How does a small protein grip an exposed β-strand whose surroundings mix acidic, basic and hydrophobic side chains? That is the problem posed by this site on a CARDB domain-containing protein, where a partner must satisfy backbone hydrogen bonds while accommodating the chemistry around them.

The target sequence is: MELRQENGVDIAYDVVSTQGAAENLTGMESVNVYGMVWNIGDKEAKNVTVTVIFTDTAHDKVVRKTVVDGVDLPPKGAVSVEFNAEYLRELTIPKTSVDEIIQVNWIEDGQLKTLTSRGM

The starting design, a 66-residue minibinder, is: RIRIRIRIRIGNDRDRDRRRRRTIRILIEIEIGGYLIEIRIYLEIDLETGRLLYASLSISLFPLSQ

Backbone model:
Amino acid sequence: MELRQENGVDIAYDVVSTQGAAENLTGMESVNVYGMVWNIGDKEAKNVTVTVIFTDTAHDKVVRKTVVDGVDLPPKGAVSVEFNAEYLRELTIPKTSVDEIIQVNWIEDGQLKTLTSRGM
Amino acid sequence: RIRIRIRIRIGNDRDRDRRRRRTIRILIEIEIGGYLIEIRIYLEIDLETGRLLYASLSISLFPLSQ
Repeated sequence: MELRQENGVDIAYDVVSTQGAAENLTGMESVNVYGMVWNIGDKEAKNVTVTVIFTDTAHDKVVRKTVVDGVDLPPKGAVSVEFNAEYLRELTIPKTSVDEIIQVNWIEDGQLKTLTSRGM
Repeated sequence: RIRIRIRIRIGNDRDRDRRRRRTIRILIEIEIGGYLIEIRIYLEIDLETGRLLYASLSISLFPLSQ
């Protein structure tokens, strides 16, 4: 067994999403995601991408939207980046059929790293 | 080091039962000492009266070495 303390890049985020904002009545309703991502670690996160992945189990469908594309995040939370995404769902499906997942990719010491959020 | 990640989902649900309600789901992830603490809060609020219709809380602990 190898015991290691994780060092380097340490990605944090806050995300808020809404469904059913009553302003959209065209037979479709938006799922809106707004969030912020930053790096609280000791090393710069290079080439950060953030992808919001909408899963729609009512239609067996996955939609990926890249909302941050190739941004460097300095260490110690010095820079935060806002993002947003929208998925249009049919009003006839259960709201629980649509979920959003946040996937963050970056380069750390020449290696591709990934953080994937848990589902709601 | 302690890392906190917060996700909030707000739903406005009105058409199935003709009742206007707001659902709020909160997921708080706290990473500390090689563990993840997951806190899930679910609320339903009647938009007509502002009354809390339902609330639930779940707390889970996971090791991060997987």

Every structure and every effect on binding described here comes from computation, not experiment.

At the start, the binder's first strand pairs with the target's backbone at Val15, Ser17 and Gln19. Binder arginines reach the target's Asp10, Asp42, Asp99 and Glu100, while the second and third strands lie near its Arg118 and Met120. Each step makes substitutions in the parent, meaning the best design so far, and is judged against it.

Q: Would you expect asparagine in place of the binder's Asp13 to destabilise the complex?

A: Yes, it is predicted to be less stable, and the parent stays. Asp13, at the end of the first strand, only grazes the target's Lys95. The variant cannot be placed with confidence, but losing a negative charge near that lysine may be the cost.

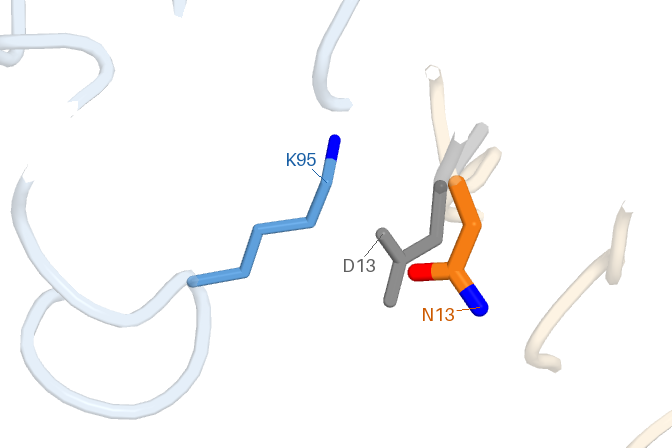
Asparagine in place of Asp13 near target Lys95, with old side chains gray, new ones orange and target residues blue in all close-ups. In every panel, a dashed line is a polar contact in that particular model; the text follows the consensus of the predictions, so the two can differ.

Q: What is the binding consequence of aspartate in place of both Leu27 and Glu38?

A: Enhanced binding is predicted, and this variant becomes the parent. On the second strand, Leu27 rests against the target's Met120; Asp27 keeps that contact and adds a salt bridge to the target's Arg118. On the third, Asp38 preserves Glu38's bridge to the same arginine. Elsewhere, binder Arg1 meets target Ile40, and binder Arg14 hydrogen-bonds to target Gly20. The added charge pairing is a plausible cause, though neither substitution is tested alone.

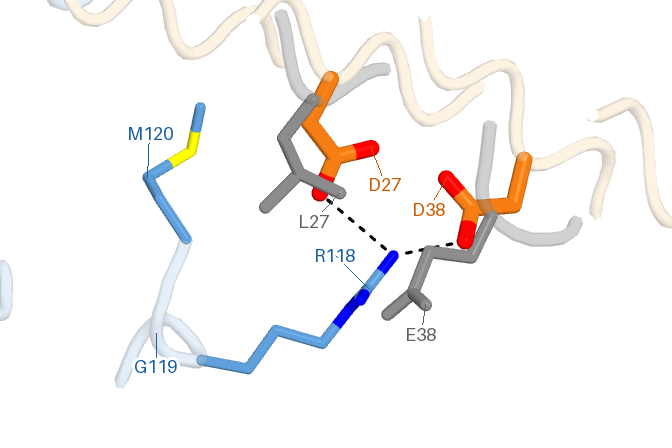
Aspartate in place of Leu27 and Glu38, with target Arg118, Gly119 and Met120.

Q: With methionine in place of Arg3 and asparagine in place of Asp38, does the binder hold the target more tightly than the parent does?

A: No, far less tightly, by prediction, so the parent stands. First-strand Arg3 forms a salt bridge with the target's Asp10 and lies against its Ala12 and Ile40, while Asp38 pairs with its Arg118. Both replacements are uncharged, and no reliable pose emerges. This step cannot apportion the blame.

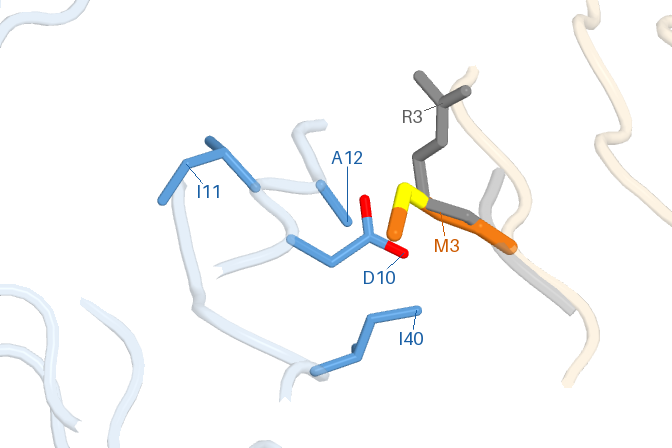
Methionine in place of Arg3, overlaid on the parent's pose, with target Asp10, Ile11, Ala12 and Ile40.

Q: If built, would a variant with glutamine in place of Arg5 and threonine in place of Asp27 beat the parent at binding?

A: Probably not; it is predicted to fall far short and is discarded. First-strand Arg5 hydrogen-bonds to the backbone of target Ile11 and leans on Tyr13 and Leu115. Glutamine has less reach, and threonine cannot replace Asp27's salt bridge to target Arg118. Either change could explain why the binder's placement becomes uncertain.

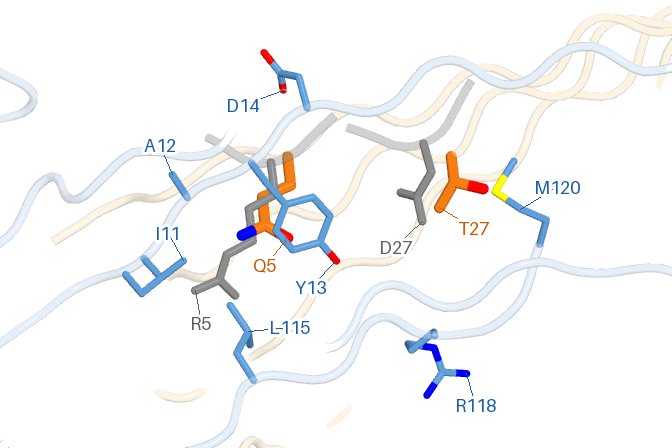
Glutamine in place of Arg5 and threonine in place of Asp27, with target Ile11, Tyr13, Leu115, Arg118 and Met120.

Q: Would you expect glutamate in place of Gly11 to destabilise the complex?

A: No, the complex is predicted to be stabilised, and Glu11 is carried forward. Gly11, in the first strand, brushes the target's Gln19; glutamate brushes its Lys95 too. Binder Glu29 also gains a salt bridge to target Arg118. Such light local contacts explain little, though glutamate may offer a favorable charge and a less flexible strand.

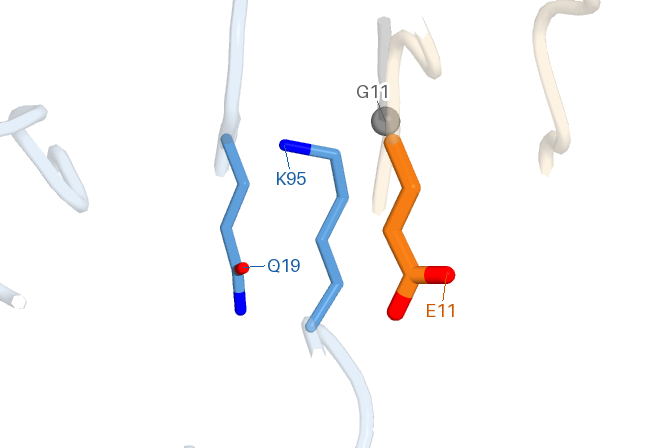
Glutamate in place of Gly11, with target Gln19 and Lys95.

Q: How does isoleucine in place of Asn12 affect binding?

A: Greatly reduced binding is predicted, and the parent remains. Asn12, late in the first strand, pairs backbone to backbone with the target's Gln19 and sits against its Gly20. Isoleucine could in principle make the same backbone bond, so the contacts do not explain why this variant has no dependable pose.

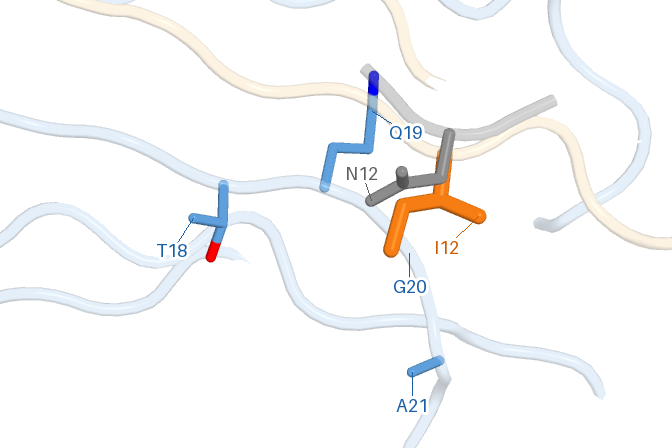
Isoleucine in place of Asn12, with target Thr18, Gln19, Gly20 and Ala21.

Q: Does lysine in place of Arg3 give tighter binding than the parent's?

A: No, the predicted binding is far weaker, so Arg3 stays. Here it lies across the target's Ile11, Ala12 and Ile40 while bridging to Asp10. Lysine keeps the charge yet yields no trustworthy pose, suggesting that arginine's reach and flat, hydrogen-bonding guanidinium group also matter.

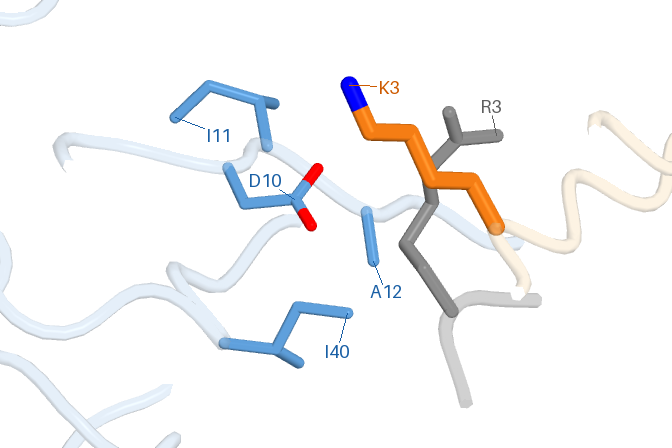
Lysine in place of Arg3, with target Asp10, Ile11, Ala12 and Ile40.

Q: Would a design with valine in place of Arg14 and histidine in place of Arg21 outdo the parent?

A: Probably not; it is computed to bind much more weakly and is set aside. Arg14, in the loop after the first strand, hydrogen-bonds to the backbone of target Gly20, which valine's side chain cannot do. Second-strand Arg21 has no lasting target contact, but could matter to the fold. The variant's position is unresolved, as is each substitution's share.

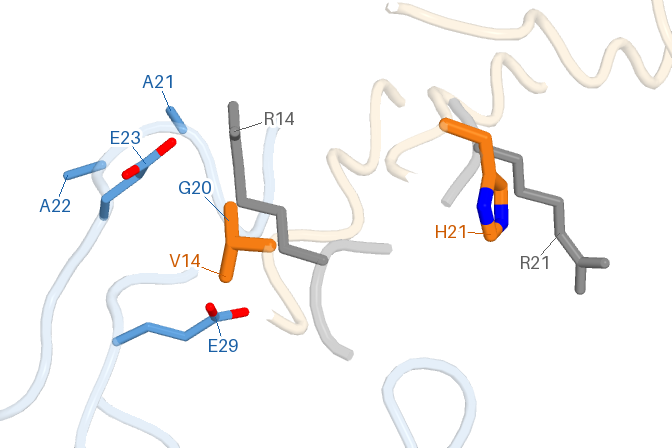
Valine in place of Arg14 and histidine in place of Arg21, with target Gly20, Ala21, Ala22, Glu23 and Glu29.

Q: Would you expect alanine in place of Arg7 and methionine in place of Arg9 to destabilise the complex?

A: Yes, severely, according to the prediction, and both arginines stay. From mid-strand, Arg7 lies against the target's Tyr13, Val15, Ile102 and Met120, hydrogen-bonds to Ser117 and the backbones of Glu100 and Arg118, and pairs with Glu100's charge. Arg9 bridges to target Asp99 and Glu100. Neutralising both probably leaves this acidic patch without a partner, and no convincing pose remains.

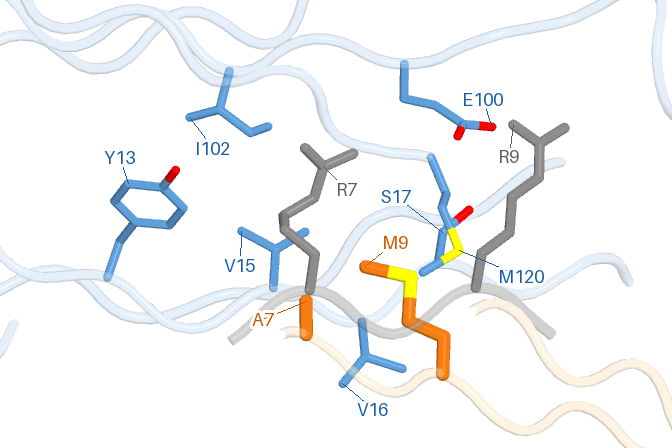
Alanine in place of Arg7 and methionine in place of Arg9, with target Tyr13, Val15, Glu100, Ile102 and Met120.

Q: What does tyrosine in place of Arg40 do to binding?

A: Binding is predicted to improve, making this the new parent. Third-strand Arg40 hydrogen-bonds to the backbone of target Gly119, but brings a positive charge close to the target's Arg118. Tyr40 merely skims target Met120, and binder Arg7 loses its salt bridge to target Glu100. Relief of repulsion seems to outweigh the lost bonds.

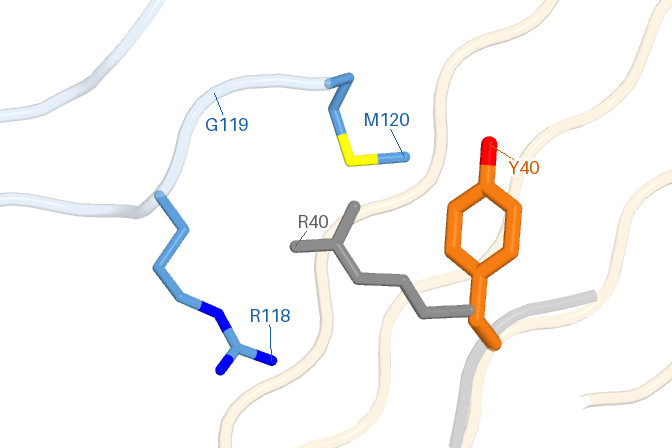
Tyrosine in place of Arg40, with target Arg118, Gly119 and Met120.

Q: Does the binder hold on more tightly with valine in place of Ile10?

A: No, about as tightly, in the model, so Ile10 is kept. Both residues pair with the backbone of target Ser17 and Gln19 and rest against Thr18, although binder Asn12 loses a hydrogen bond to target Lys95. Either β-branched side chain apparently serves this first-strand position.

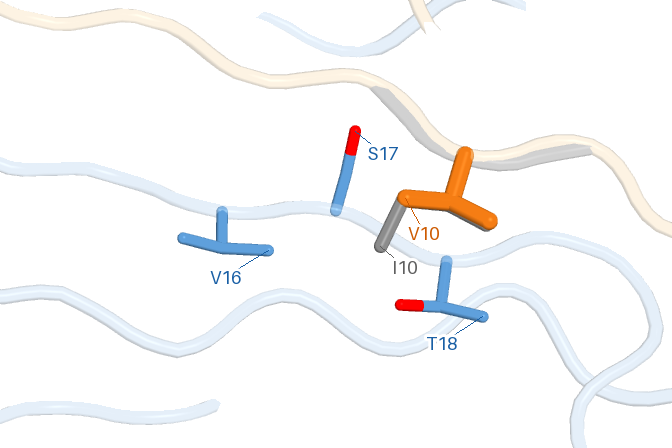
Valine in place of Ile10, with target Val16, Ser17 and Thr18.

Q: If built, would a variant with arginine in place of Glu29 beat the parent?

A: Probably not; it is predicted to fall short and is dropped. Second-strand Glu29 now only grazes the target's Arg118. Arg29 hydrogen-bonds to the backbone of target Gly119, and the pose shifts: binder Ile2 pairs with target Tyr13, while binder Arg1 and Arg3 lose packing against target Ile40 and Asp10, respectively. Positive charge near Arg118 may again be unfavorable.

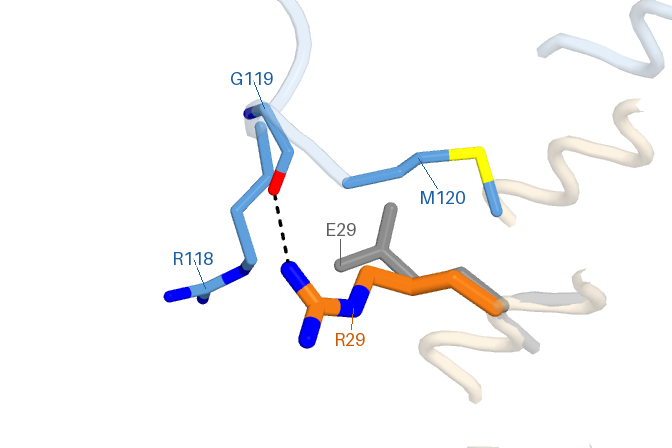
Arginine in place of Glu29, with the old binder laid onto the new pose, beside target Arg118, Gly119 and Met120.

Q: Would you expect asparagine in place of Arg7 and histidine in place of Arg14 to destabilise the complex?

A: Yes, a large loss of stability is predicted, and the parent holds. Arg7 stretches past the target's Tyr13 and Val15 to the backbones of Glu100 and Arg118, while Arg14 reaches its Gly20 and Glu23. The shorter replacements may be unable to span these distances, though their effects cannot be separated and the variant docks ambiguously.

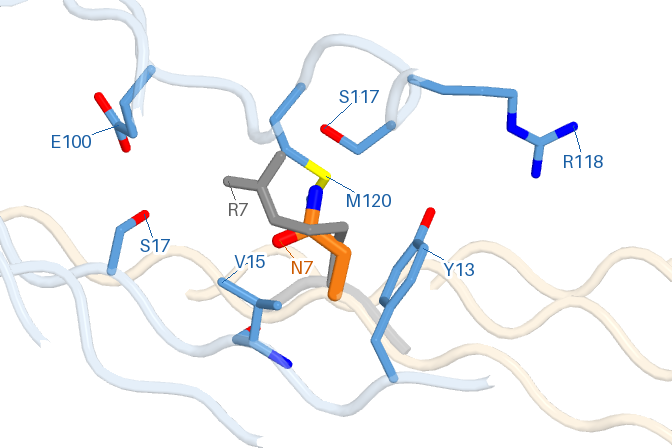
Asparagine in place of Arg7, overlaid on the parent's pose, with target Tyr13, Val15, Glu100, Arg118 and Met120.

Q: What follows for binding from asparagine in place of Asp38 alone?

A: Predicted binding is essentially unaltered, and Asp38 stays. The salt bridge to target Arg118 dwindles to a glancing contact, while binder Arg7 regains its bridge to target Glu100. Binder Asp27 may be partner enough for Arg118. This points to methionine at position 3 as the likelier cause of the earlier loss, although the parent has since changed.

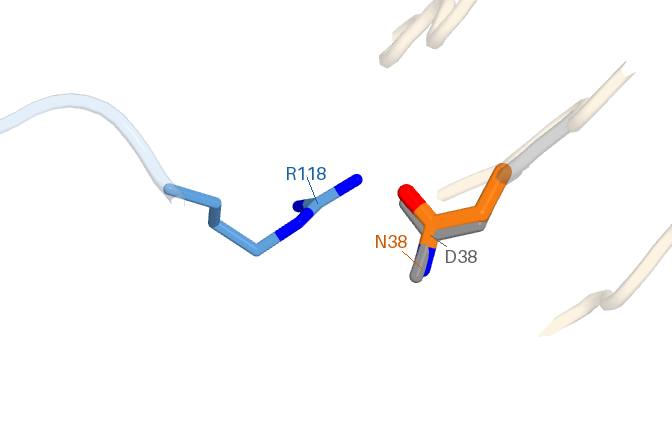
Asparagine in place of Asp38, with target Arg118.

Q: With phenylalanine in place of Arg1 and serine in place of Arg14, is binding tighter than the parent's?

A: No, it is predicted to be weaker, and neither is adopted. At opposite ends of the first strand, Arg1 engages the target's Asp10 and Ile40, and Arg14 its Gly20 and Glu23. Neither replacement keeps a steady contact, and binder Asp13 leaves target Lys95. Binder Arg7's regained bridge to target Glu100 apparently cannot make up for loosening both ends.

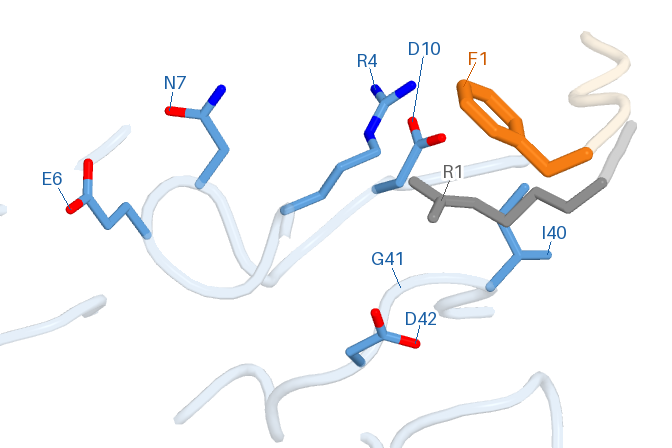
Phenylalanine in place of Arg1, with target Glu6, Asn7, Asp10, Ile40 and Asp42.

Q: Would a design with isoleucine in place of Asn12 and proline in place of Arg14 outdo the parent?

A: Probably not; weaker binding is predicted, so the parent continues. Ile12 touches the target's Gly20 and Ala21 and keeps a backbone bond to Lys95, but lacks Asn12's hydrogen bonds to Gln19 and Gly20. Pro14 gives up Arg14's contacts and just brushes Lys95. The strand's end seems less well secured. Why the loss is milder than with isoleucine alone is unclear, since both the parent and position 14 differ.

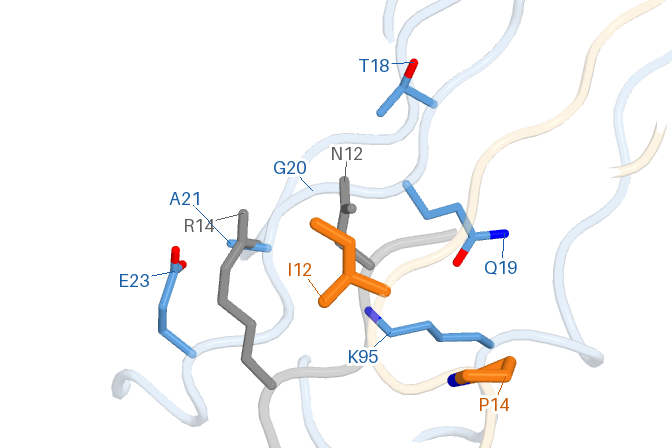
Isoleucine in place of Asn12 and proline in place of Arg14, with target Gln19, Gly20, Ala21, Glu23 and Lys95.

Q: Would you expect tryptophan in place of Arg3 and glutamine in place of Arg7 to destabilise the complex?

A: Yes, it is predicted to be far less stable, and the parent is retained. Tryptophan cannot reproduce Arg3's salt bridge to target Asp10, and glutamine may be too short for Arg7's bonds to the backbones of target Glu100 and Arg118. With no credible pose, either could be responsible.

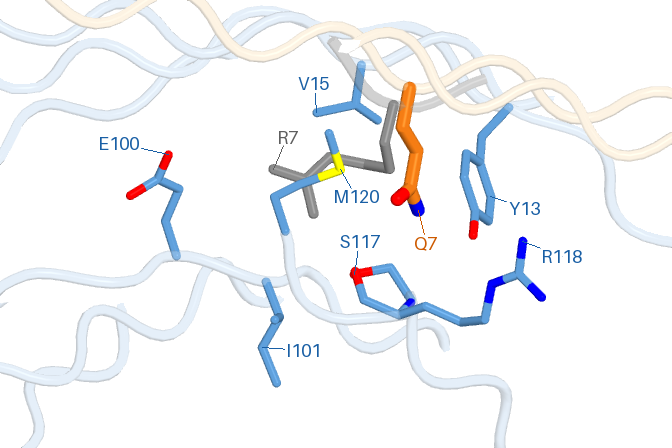
Glutamine in place of Arg7, overlaid on the parent's pose, with target Tyr13, Val15, Glu100, Arg118 and Met120.

Q: How is binding affected by methionine in place of Arg3 and tryptophan in place of Gly34?

A: Sharply reduced binding is predicted, leaving the parent unchanged. Methionine again removes the charge facing target Asp10. Gly34 makes no steady target contact, but a bulky residue could strain its loop. The model settles on no clear arrangement, as with every replacement of Arg3, though the loop change may contribute.

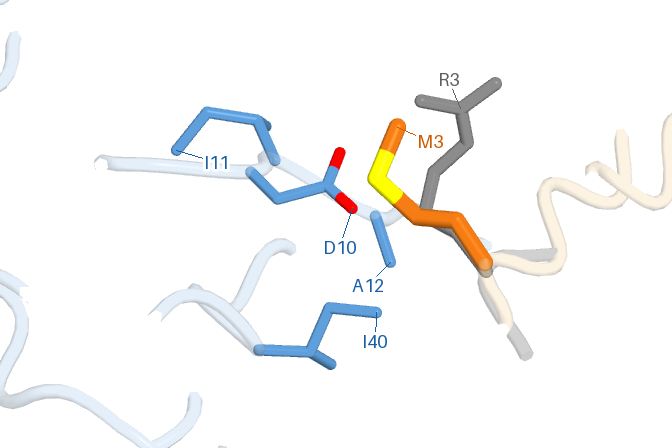
Methionine in place of Arg3, overlaid on the parent's pose, with target Asp10, Ile11, Ala12 and Ile40.

The best design overall carries glutamate in place of Gly11, aspartate in place of Leu27 and Glu38, and tyrosine in place of Arg40. It is predicted to bind far better than the start, with a confidently modelled interface.

Its sequence is: RIRIRIRIRIENDRDRDRRRRRTIRIDIEIEIGGYLIDIYIYLEIDLETGRLLYASLSISLFPLSQ

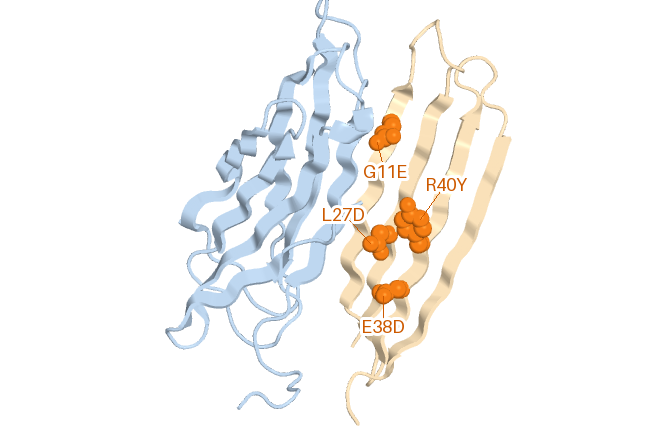
The final complex, with the target pale blue, the binder pale orange and side chains that differ from the start shown as orange spheres.

For this target, the predictions favor an extended strand whose positions 6, 8, 10 and 12 pair with the target's backbone from Tyr13 to Gln19. Isoleucine and valine both suit binder position 10, while asparagine is preferred to isoleucine at 12. Arginines at binder positions 1, 3 and 5 meet target Asp10, and those at 7 and 9 serve the patch around target Glu100 and Met120, with Arg14 securing the strand's far end. Replacing these arginines looks costly, although only Arg3 is tested alone, and there even lysine falls far short.

Near the target's basic residues, the predictions favor acidic or neutral partners: acids at binder positions 11 and 13 by target Lys95, and aspartate at 27 by target Arg118, with aspartate or asparagine at 38. They argue against arginine at binder positions 29 and 40, where even a hydrogen bond to the target's backbone does not appear to repay placing like charges together.